# Side-chain swaps in a minibinder against a Knr4/Smi1-like protein

The target is a Knr4/Smi1-like domain-containing protein from Pseudomonadota.

Target sequence: MAKEIASIIEEINRIDDPTGRKLTLPDDALIHKYESATGFQFSEDYKEFLKNVSNAFVGYLSPLILNEEMGGVYGELLTTIQQARSVGLPDNWLPICEDNGDYYCIAPDGLIRFWSHDGPSDESWPNLATWADEVWIQGK

Starting binder: SAEEEILAWFRDKIAFKLRSIRELVEKVEDQDKRREFMEVVERNQRAFDAGLNLEEAWEVIDELEEYGRMARRQVQREAAAR

Computed backbone of the complex, before any changes:
Amino acid sequence: MAKEIASIIEEINRIDDPTGRKLTLPDDALIHKYESATGFQFSEDYKEFLKNVSNAFVGYLSPLILNEEMGGVYGELLTTIQQARSVGLPDNWLPICEDNGDYYCIAPDGLIRFWSHDGPSDESWPNLATWADEVWIQGK
Amino acid sequence: SAEEEILAWFRDKIAFKLRSIRELVEKVEDQDKRREFMEVVERNQRAFDAGLNLEEAWEVIDELEEYGRMARRQVQREAAAR
Repeated sequence: MAKEIASIIEEINRIDDPTGRKLTLPDDALIHKYESATGFQFSEDYKEFLKNVSNAFVGYLSPLILNEEMGGVYGELLTTIQQARSVGLPDNWLPICEDNGDYYCIAPDGLIRFWSHDGPSDESWPNLATWADEVWIQGK
Repeated sequence: SAEEEILAWFRDKIAFKLRSIRELVEKVEDQDKRREFMEVVERNQRAFDAGLNLEEAWEVIDELEEYGRMARRQVQREAAAR
């Protein structure tokens, strides 16, 4: 049974480290700017993820963030897309998290798919909520 | 400044990772692996204490996340072997 984004947002908020200052989460206006700049239309699940938990301190991966002041800084979405394209990531895959020069992406078929610069991978997850639970939180 | 705010966020993320990974590494049963992982934690703790610019902070985050994933796999492997 596929997980829902609202449930995973609640789980991330429960386990998120309460200490430390976090960057401001993006609002709809910033998301729209990123959609225009990247050429993607973000799914409702990804928008909810970005607005609610994209800055959380969880696990040992860092999902990409939207922040206009981080232009040219690793971990920011537009900078990372440029790097991913330069190593061969298909133009219609949207990276959402990096892992040692490889990427977890939203693919055109709506699945989350893993892309590796070292060769083919067929790892996939049915939606963002399942990826966040199994990969980001649990480390599977 | 924007750079200072981003660095503060990186610094708080690094503090979280150092704490989290130290707790994880203490669960590693293989003593050689635990020593190796703890050395990485202590080295990055020292770098953090000395002060970091943006590039250095990202390098610390990247290394801590990599070794955090390795330590988690080691703990999971050890649990499965019991």

All structures and binding outcomes here are computationally predicted, not measured.

1. What happens when the binder takes K17E/R72K? Its rank hardly moves, and the start remains the running best. In helix 1, Glu17 loses lysine's hydrogen bond to the backbone of target Gly59. In helix 3, Lys72 stays against target Tyr60 and bonds to the target backbone at Ile137 instead of Gln138.

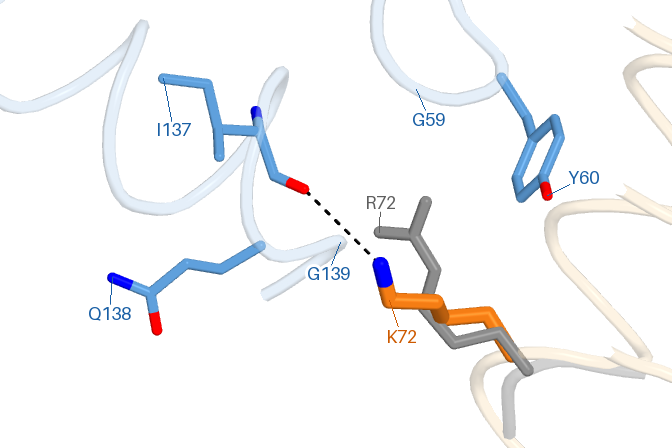
R72K near target Tyr60, Ile137 and Gln138, with the old side chain gray, the new one orange and target residues blue. Here and below, any dashes link polar atoms that lie close in one sampled model; a bond that most other predictions lack is treated as absent in the text.

2. How does F10L/F16V, in helix 1, fare? The calculation strongly disfavors it. Binder Phe10 lies against target Met70 and Val73, and Phe16 against target Asp17, Phe57 and Val58. Smaller side chains may cover these patches poorly, but the variant cannot be placed reliably on the target.

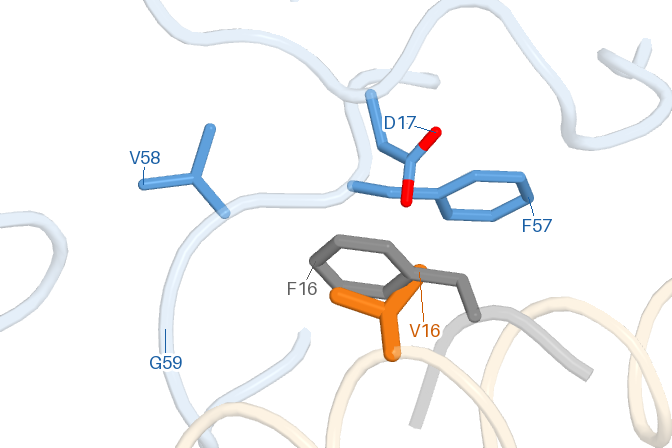
F16V beside target Asp17, Phe57 and Val58.

3. What about W9E/R19T? Predicted affinity is lower. Glu9 keeps tryptophan's contacts with target Lys22, Leu23 and Phe57 but loses Ile65, while Thr19 gives up arginine's salt bridge to target Asp17. Either the missing bridge or a charge beside nonpolar groups could be responsible.

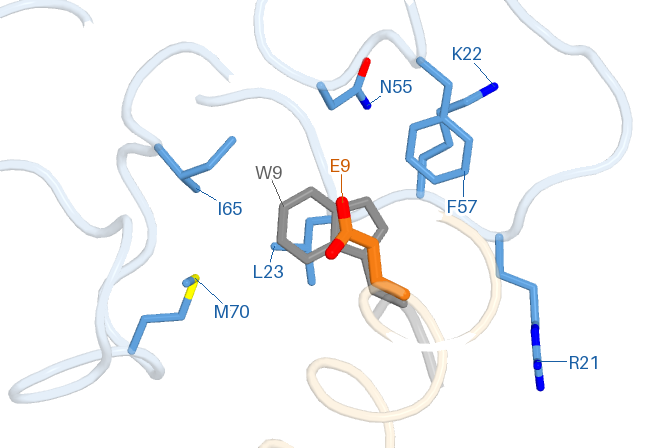
W9E among target Lys22, Leu23, Phe57 and Ile65.

4. Where does D12S/E65Y land? It ranks far worse than the running best. Ser12 preserves the hydrogen bond to the backbone of target Arg21. In helix 3, Tyr65 reaches target Tyr74 but loses glutamate's bond to target Ser62, which makes it the likelier culprit, though the swaps are not separated.

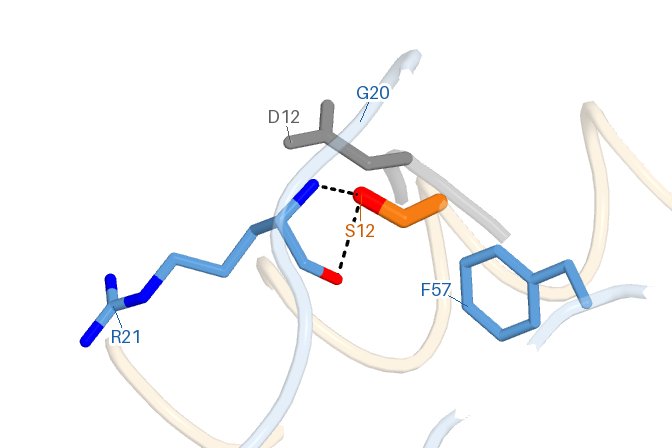
D12S with target Gly20, Arg21 and Phe57.

5. What follows from I6Y/F16V? A much weaker binder is expected. In the running best, Ile6 rests on target Glu69 and Met70, but the variant yields no dependable structure for comparison. F16V also appears in round 2, casting suspicion on the loss of that ring.

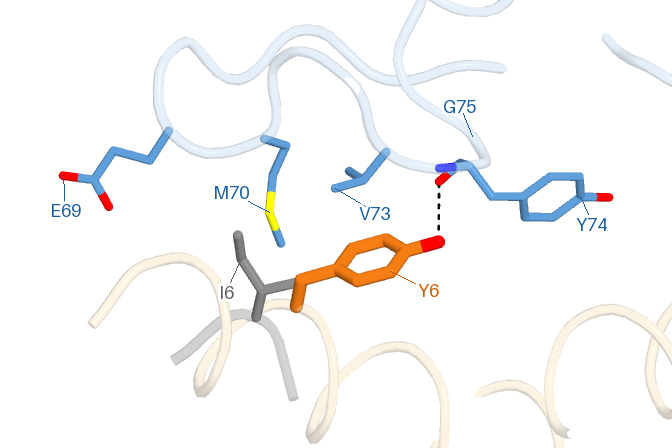
I6Y near target Glu69, Met70 and Val73.

6. And I6G alone? It is predicted to be tolerated, with no gain, and is not kept. Glycine only grazes target Met70 and no longer reaches target Glu69, suggesting that isoleucine's packing near the start of helix 1 contributes little.

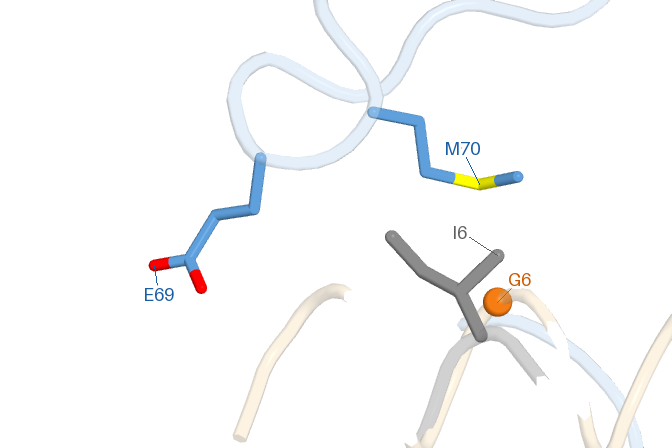
I6G beside target Glu69 and Met70.

7. How does the calculation treat K13T/I21L? It disfavors the pair heavily. Binder Lys13 lies along target Phe57 and hydrogen-bonds to target Ser62, whereas the shorter threonine scarcely reaches either. Leu21 also lacks isoleucine's steady contact with target Tyr60, so helix 1 may loosen at both sites.

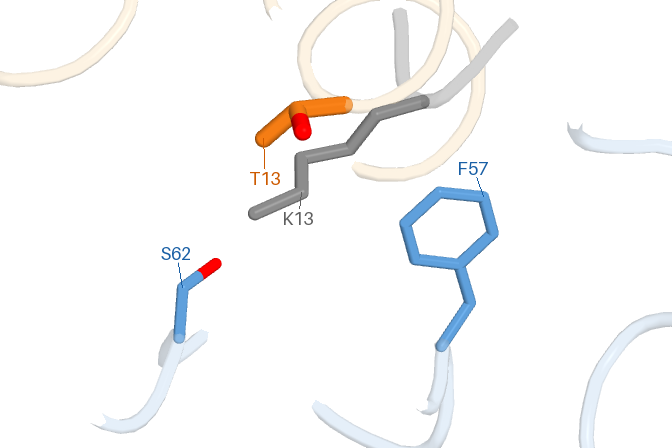
K13T with target Phe57 and Ser62.

8. What does W58Y/E65V do in helix 3? The design ranks worse. Tyr58 retains tryptophan's contact with target Tyr74, bonds to its backbone and touches target Val73. Val65 still meets target Tyr60 but cannot hydrogen-bond to target Ser62 as glutamate does, a loss that may outweigh those gains.

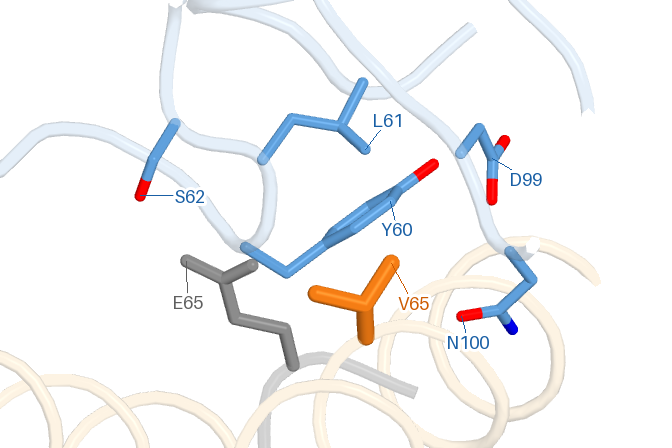
E65V near target Tyr60, Leu61 and Ser62.

9. What of E65Q, which exchanges an acid for an amide? Predicted affinity is much lower. Gln65 still sits against target Tyr60 and Leu61, but its hydrogen bond moves from target Ser62 to the backbone of target Glu98. Binder Leu24 and Arg69 also lose interactions with target Tyr60. Since size barely changes, the carboxylate itself appears to matter.

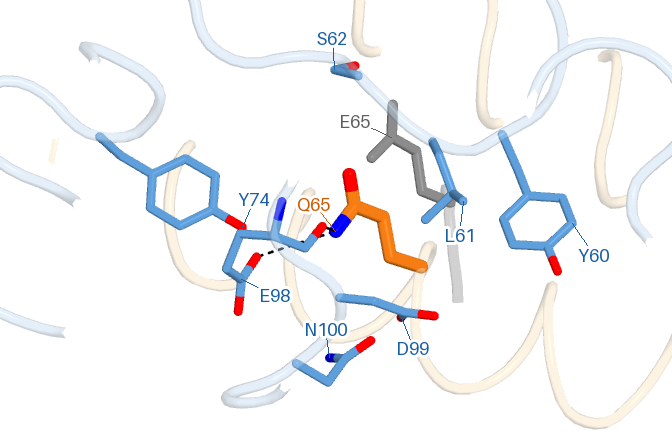
E65Q among target Tyr60, Leu61, Ser62 and Glu98.

10. How does W9L/R69L compare? It is predicted to be damaging. Leu9 leaves target Phe57 and Ile65 and lies along target Arg21 to Leu23. In helix 3, Leu69 forfeits arginine's salt bridge to target Asp99 and its bond to the backbone of target Tyr60, plausibly the costlier change.

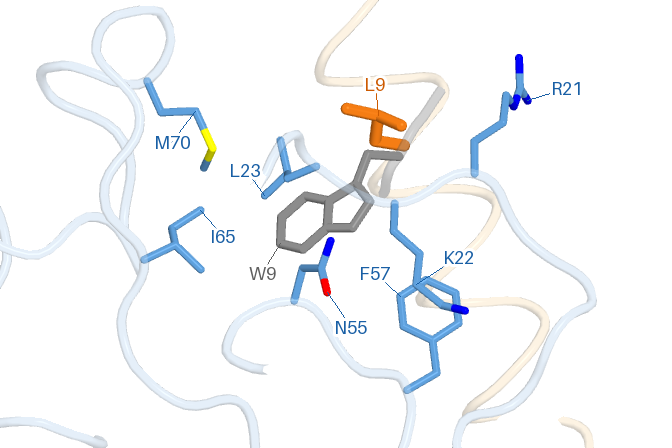
W9L with target Arg21, Lys22, Leu23 and Phe57.

11. What comes of W58R? It ranks far worse. Arginine touches target Tyr74 as tryptophan does, so the local contacts do not explain the drop. Further along the helix, binder Arg69 loses its bond to target Tyr60 and its contact with target Leu61, hinting that the new charge disturbs the surrounding interface.

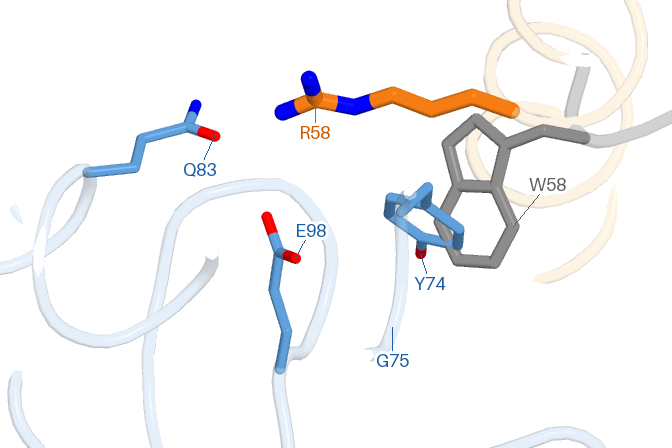
W58R near target Tyr74, Gly75 and Glu98.

12. What should we expect of F16A/R19E? A weaker binder, according to the calculation. Ala16 only brushes target Asp17 and Phe57, which the ring had covered. Glu19 loses the salt bridge to target Asp17, whose charge it now shares. Both losses could contribute.

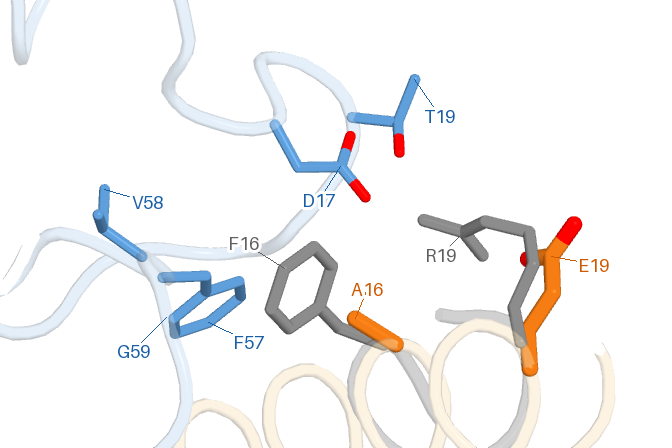
F16A/R19E beside target Asp17, Thr19 and Phe57.

13. How does E65F/R69E turn out? It is predicted to be severely damaging, and no trustworthy bound structure emerges. Chemistry suggests why: phenylalanine cannot supply glutamate's hydrogen bond to target Ser62, and an acid at binder position 69 could repel target Asp99, arginine's former partner.

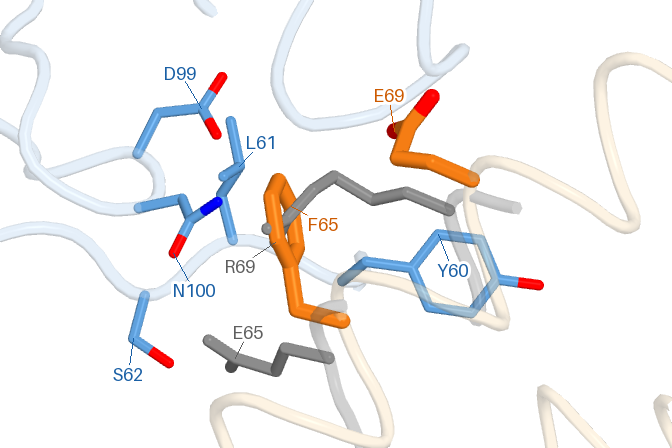
E65F/R69E with target Tyr60, Ser62 and Asp99.

14. Where does F16Y/E66R land? It ranks better and becomes the running best. Tyr16 keeps a ring against target Asp17 and Phe57 and adds a hydrogen bond to the backbone of target Gly59. Arg66, like the glutamate before it, only skims target Asn100. The new hydroxyl is an appealing explanation, although the altered charge may also help.

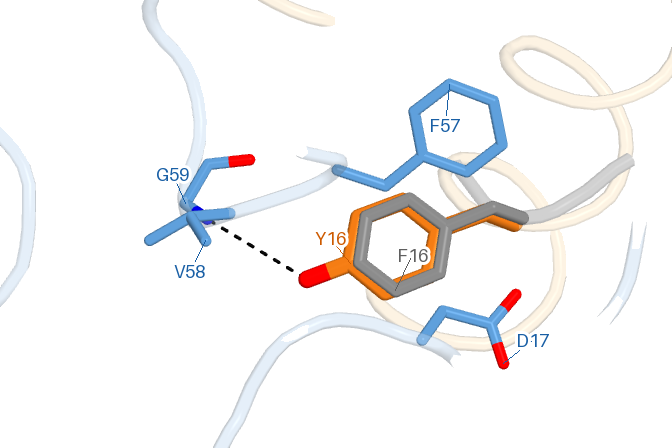
F16Y near target Asp17, Phe57 and Gly59.

15. What does K13Y/K17L do to that design? Predicted affinity is higher, and both swaps join the running best. Tyr13 lies against target Phe57 and Ser62, bonding to the backbone of target Leu61 in place of lysine's bond to Ser62. Leu17 trades a bond to target Gly59 for contact with target Tyr60. Together they may bury the target's aromatic rings more fully.

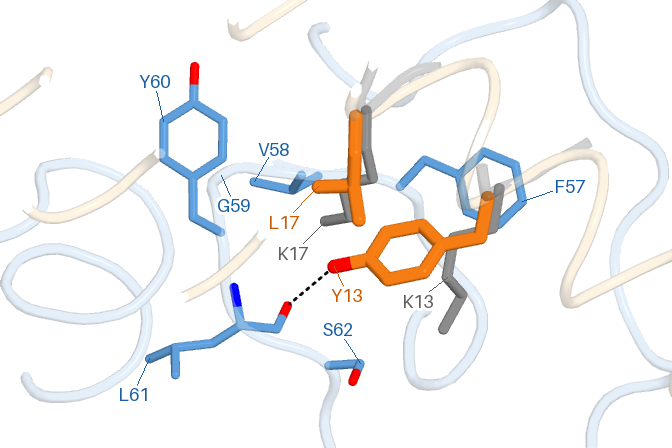
K13Y/K17L among target Phe57, Tyr60, Leu61 and Ser62.

16. And I6V/W58L? The rank is essentially unchanged, so neither is carried forward. Val6 preserves contact with target Glu69 and Met70, while Leu58 meets target Val73 instead of Tyr74. A nonpolar side chain seems sufficient at binder position 58, even without a ring.

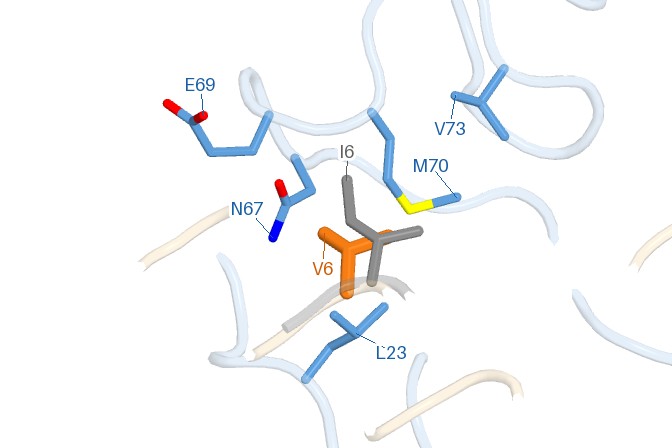
I6V beside target Glu69 and Met70.

17. How does W9V fare alone? The calculation favors it, making this the running best. Val9 leaves target Phe57 and settles along target Arg21, Lys22 and Leu23, while binder Asp12 gains packing against that arginine and binder Tyr13 bonds to target Ser62. A compact side chain may seat this loop better. Leucine makes the same contacts in round 10, which points toward R69L as the problem there.

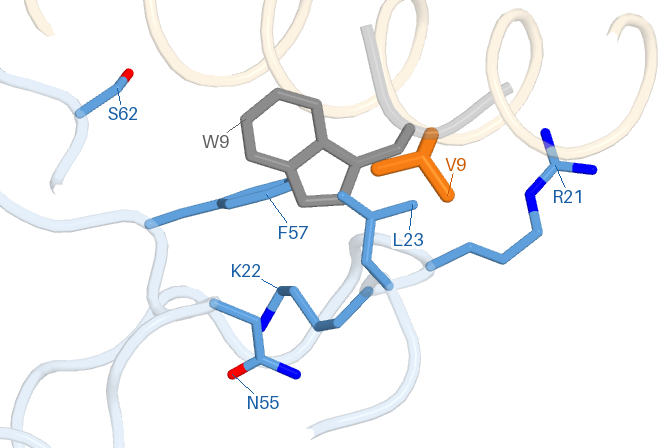
W9V with target Arg21, Lys22, Leu23 and Phe57.

18. What about Y13N/Y16S? It ranks worse and is dropped. Asn13 still touches target Phe57 but loses the bond to target Ser62. Ser16 hardly reaches target Asp17 or Phe57 and loses the bond to target Gly59, and binder Arg19's salt bridge disappears too. Small polar groups apparently cannot replace this pair of rings.

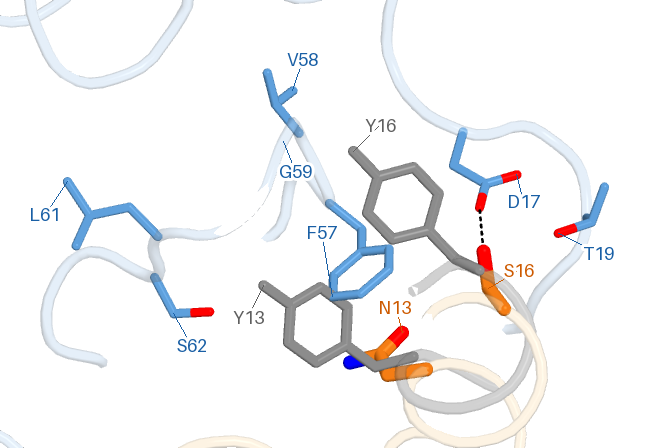
Y13N/Y16S near target Asp17, Phe57, Gly59 and Ser62.

The best design overall, from round 17, carries W9V/K13Y/F16Y/K17L/E66R. It ranks far better than the start, and its interface is predicted with confidence.

Final binder: SAEEEILAVFRDYIAYLLRSIRELVEKVEDQDKRREFMEVVERNQRAFDAGLNLEEAWEVIDELERYGRMARRQVQREAAAR

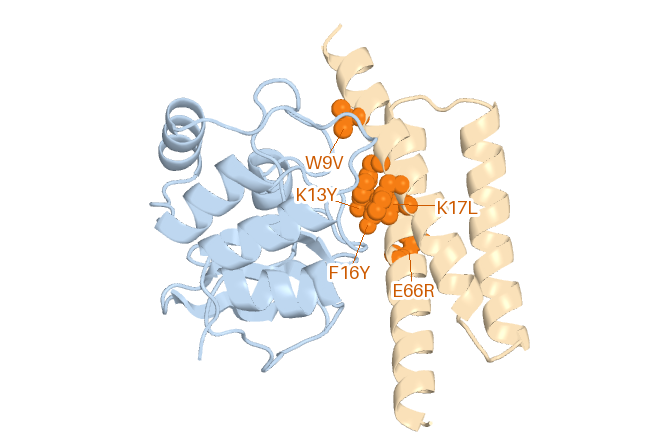
The whole final complex, with the target pale blue, the binder pale orange and side chains that differ from the start as orange spheres.

What, then, does this target want? The predictions favor a binder that surrounds the target loop from Phe57 to Ser62 with both packing and hydrogen bonds. On helix 1, that means Tyr13 and Tyr16 against target Phe57, Leu17 and Ile21 against target Tyr60, and Arg19 paired with target Asp17, though the evidence for each comes from paired swaps. At binder position 9, valine is favored over tryptophan on its own, while position 6 tolerates smaller residues.

On helix 3, the clearest preference is for Glu65, bonded to target Ser62: every variant lacking it ranks worse, even with glutamine. Arg69 appears to suit target Asp99, and binder position 58 accepts tryptophan or leucine. The predictions argue against shrinking binder positions 13 and 16, removing the charged side chains at 19, 65 or 69, and placing arginine at 58.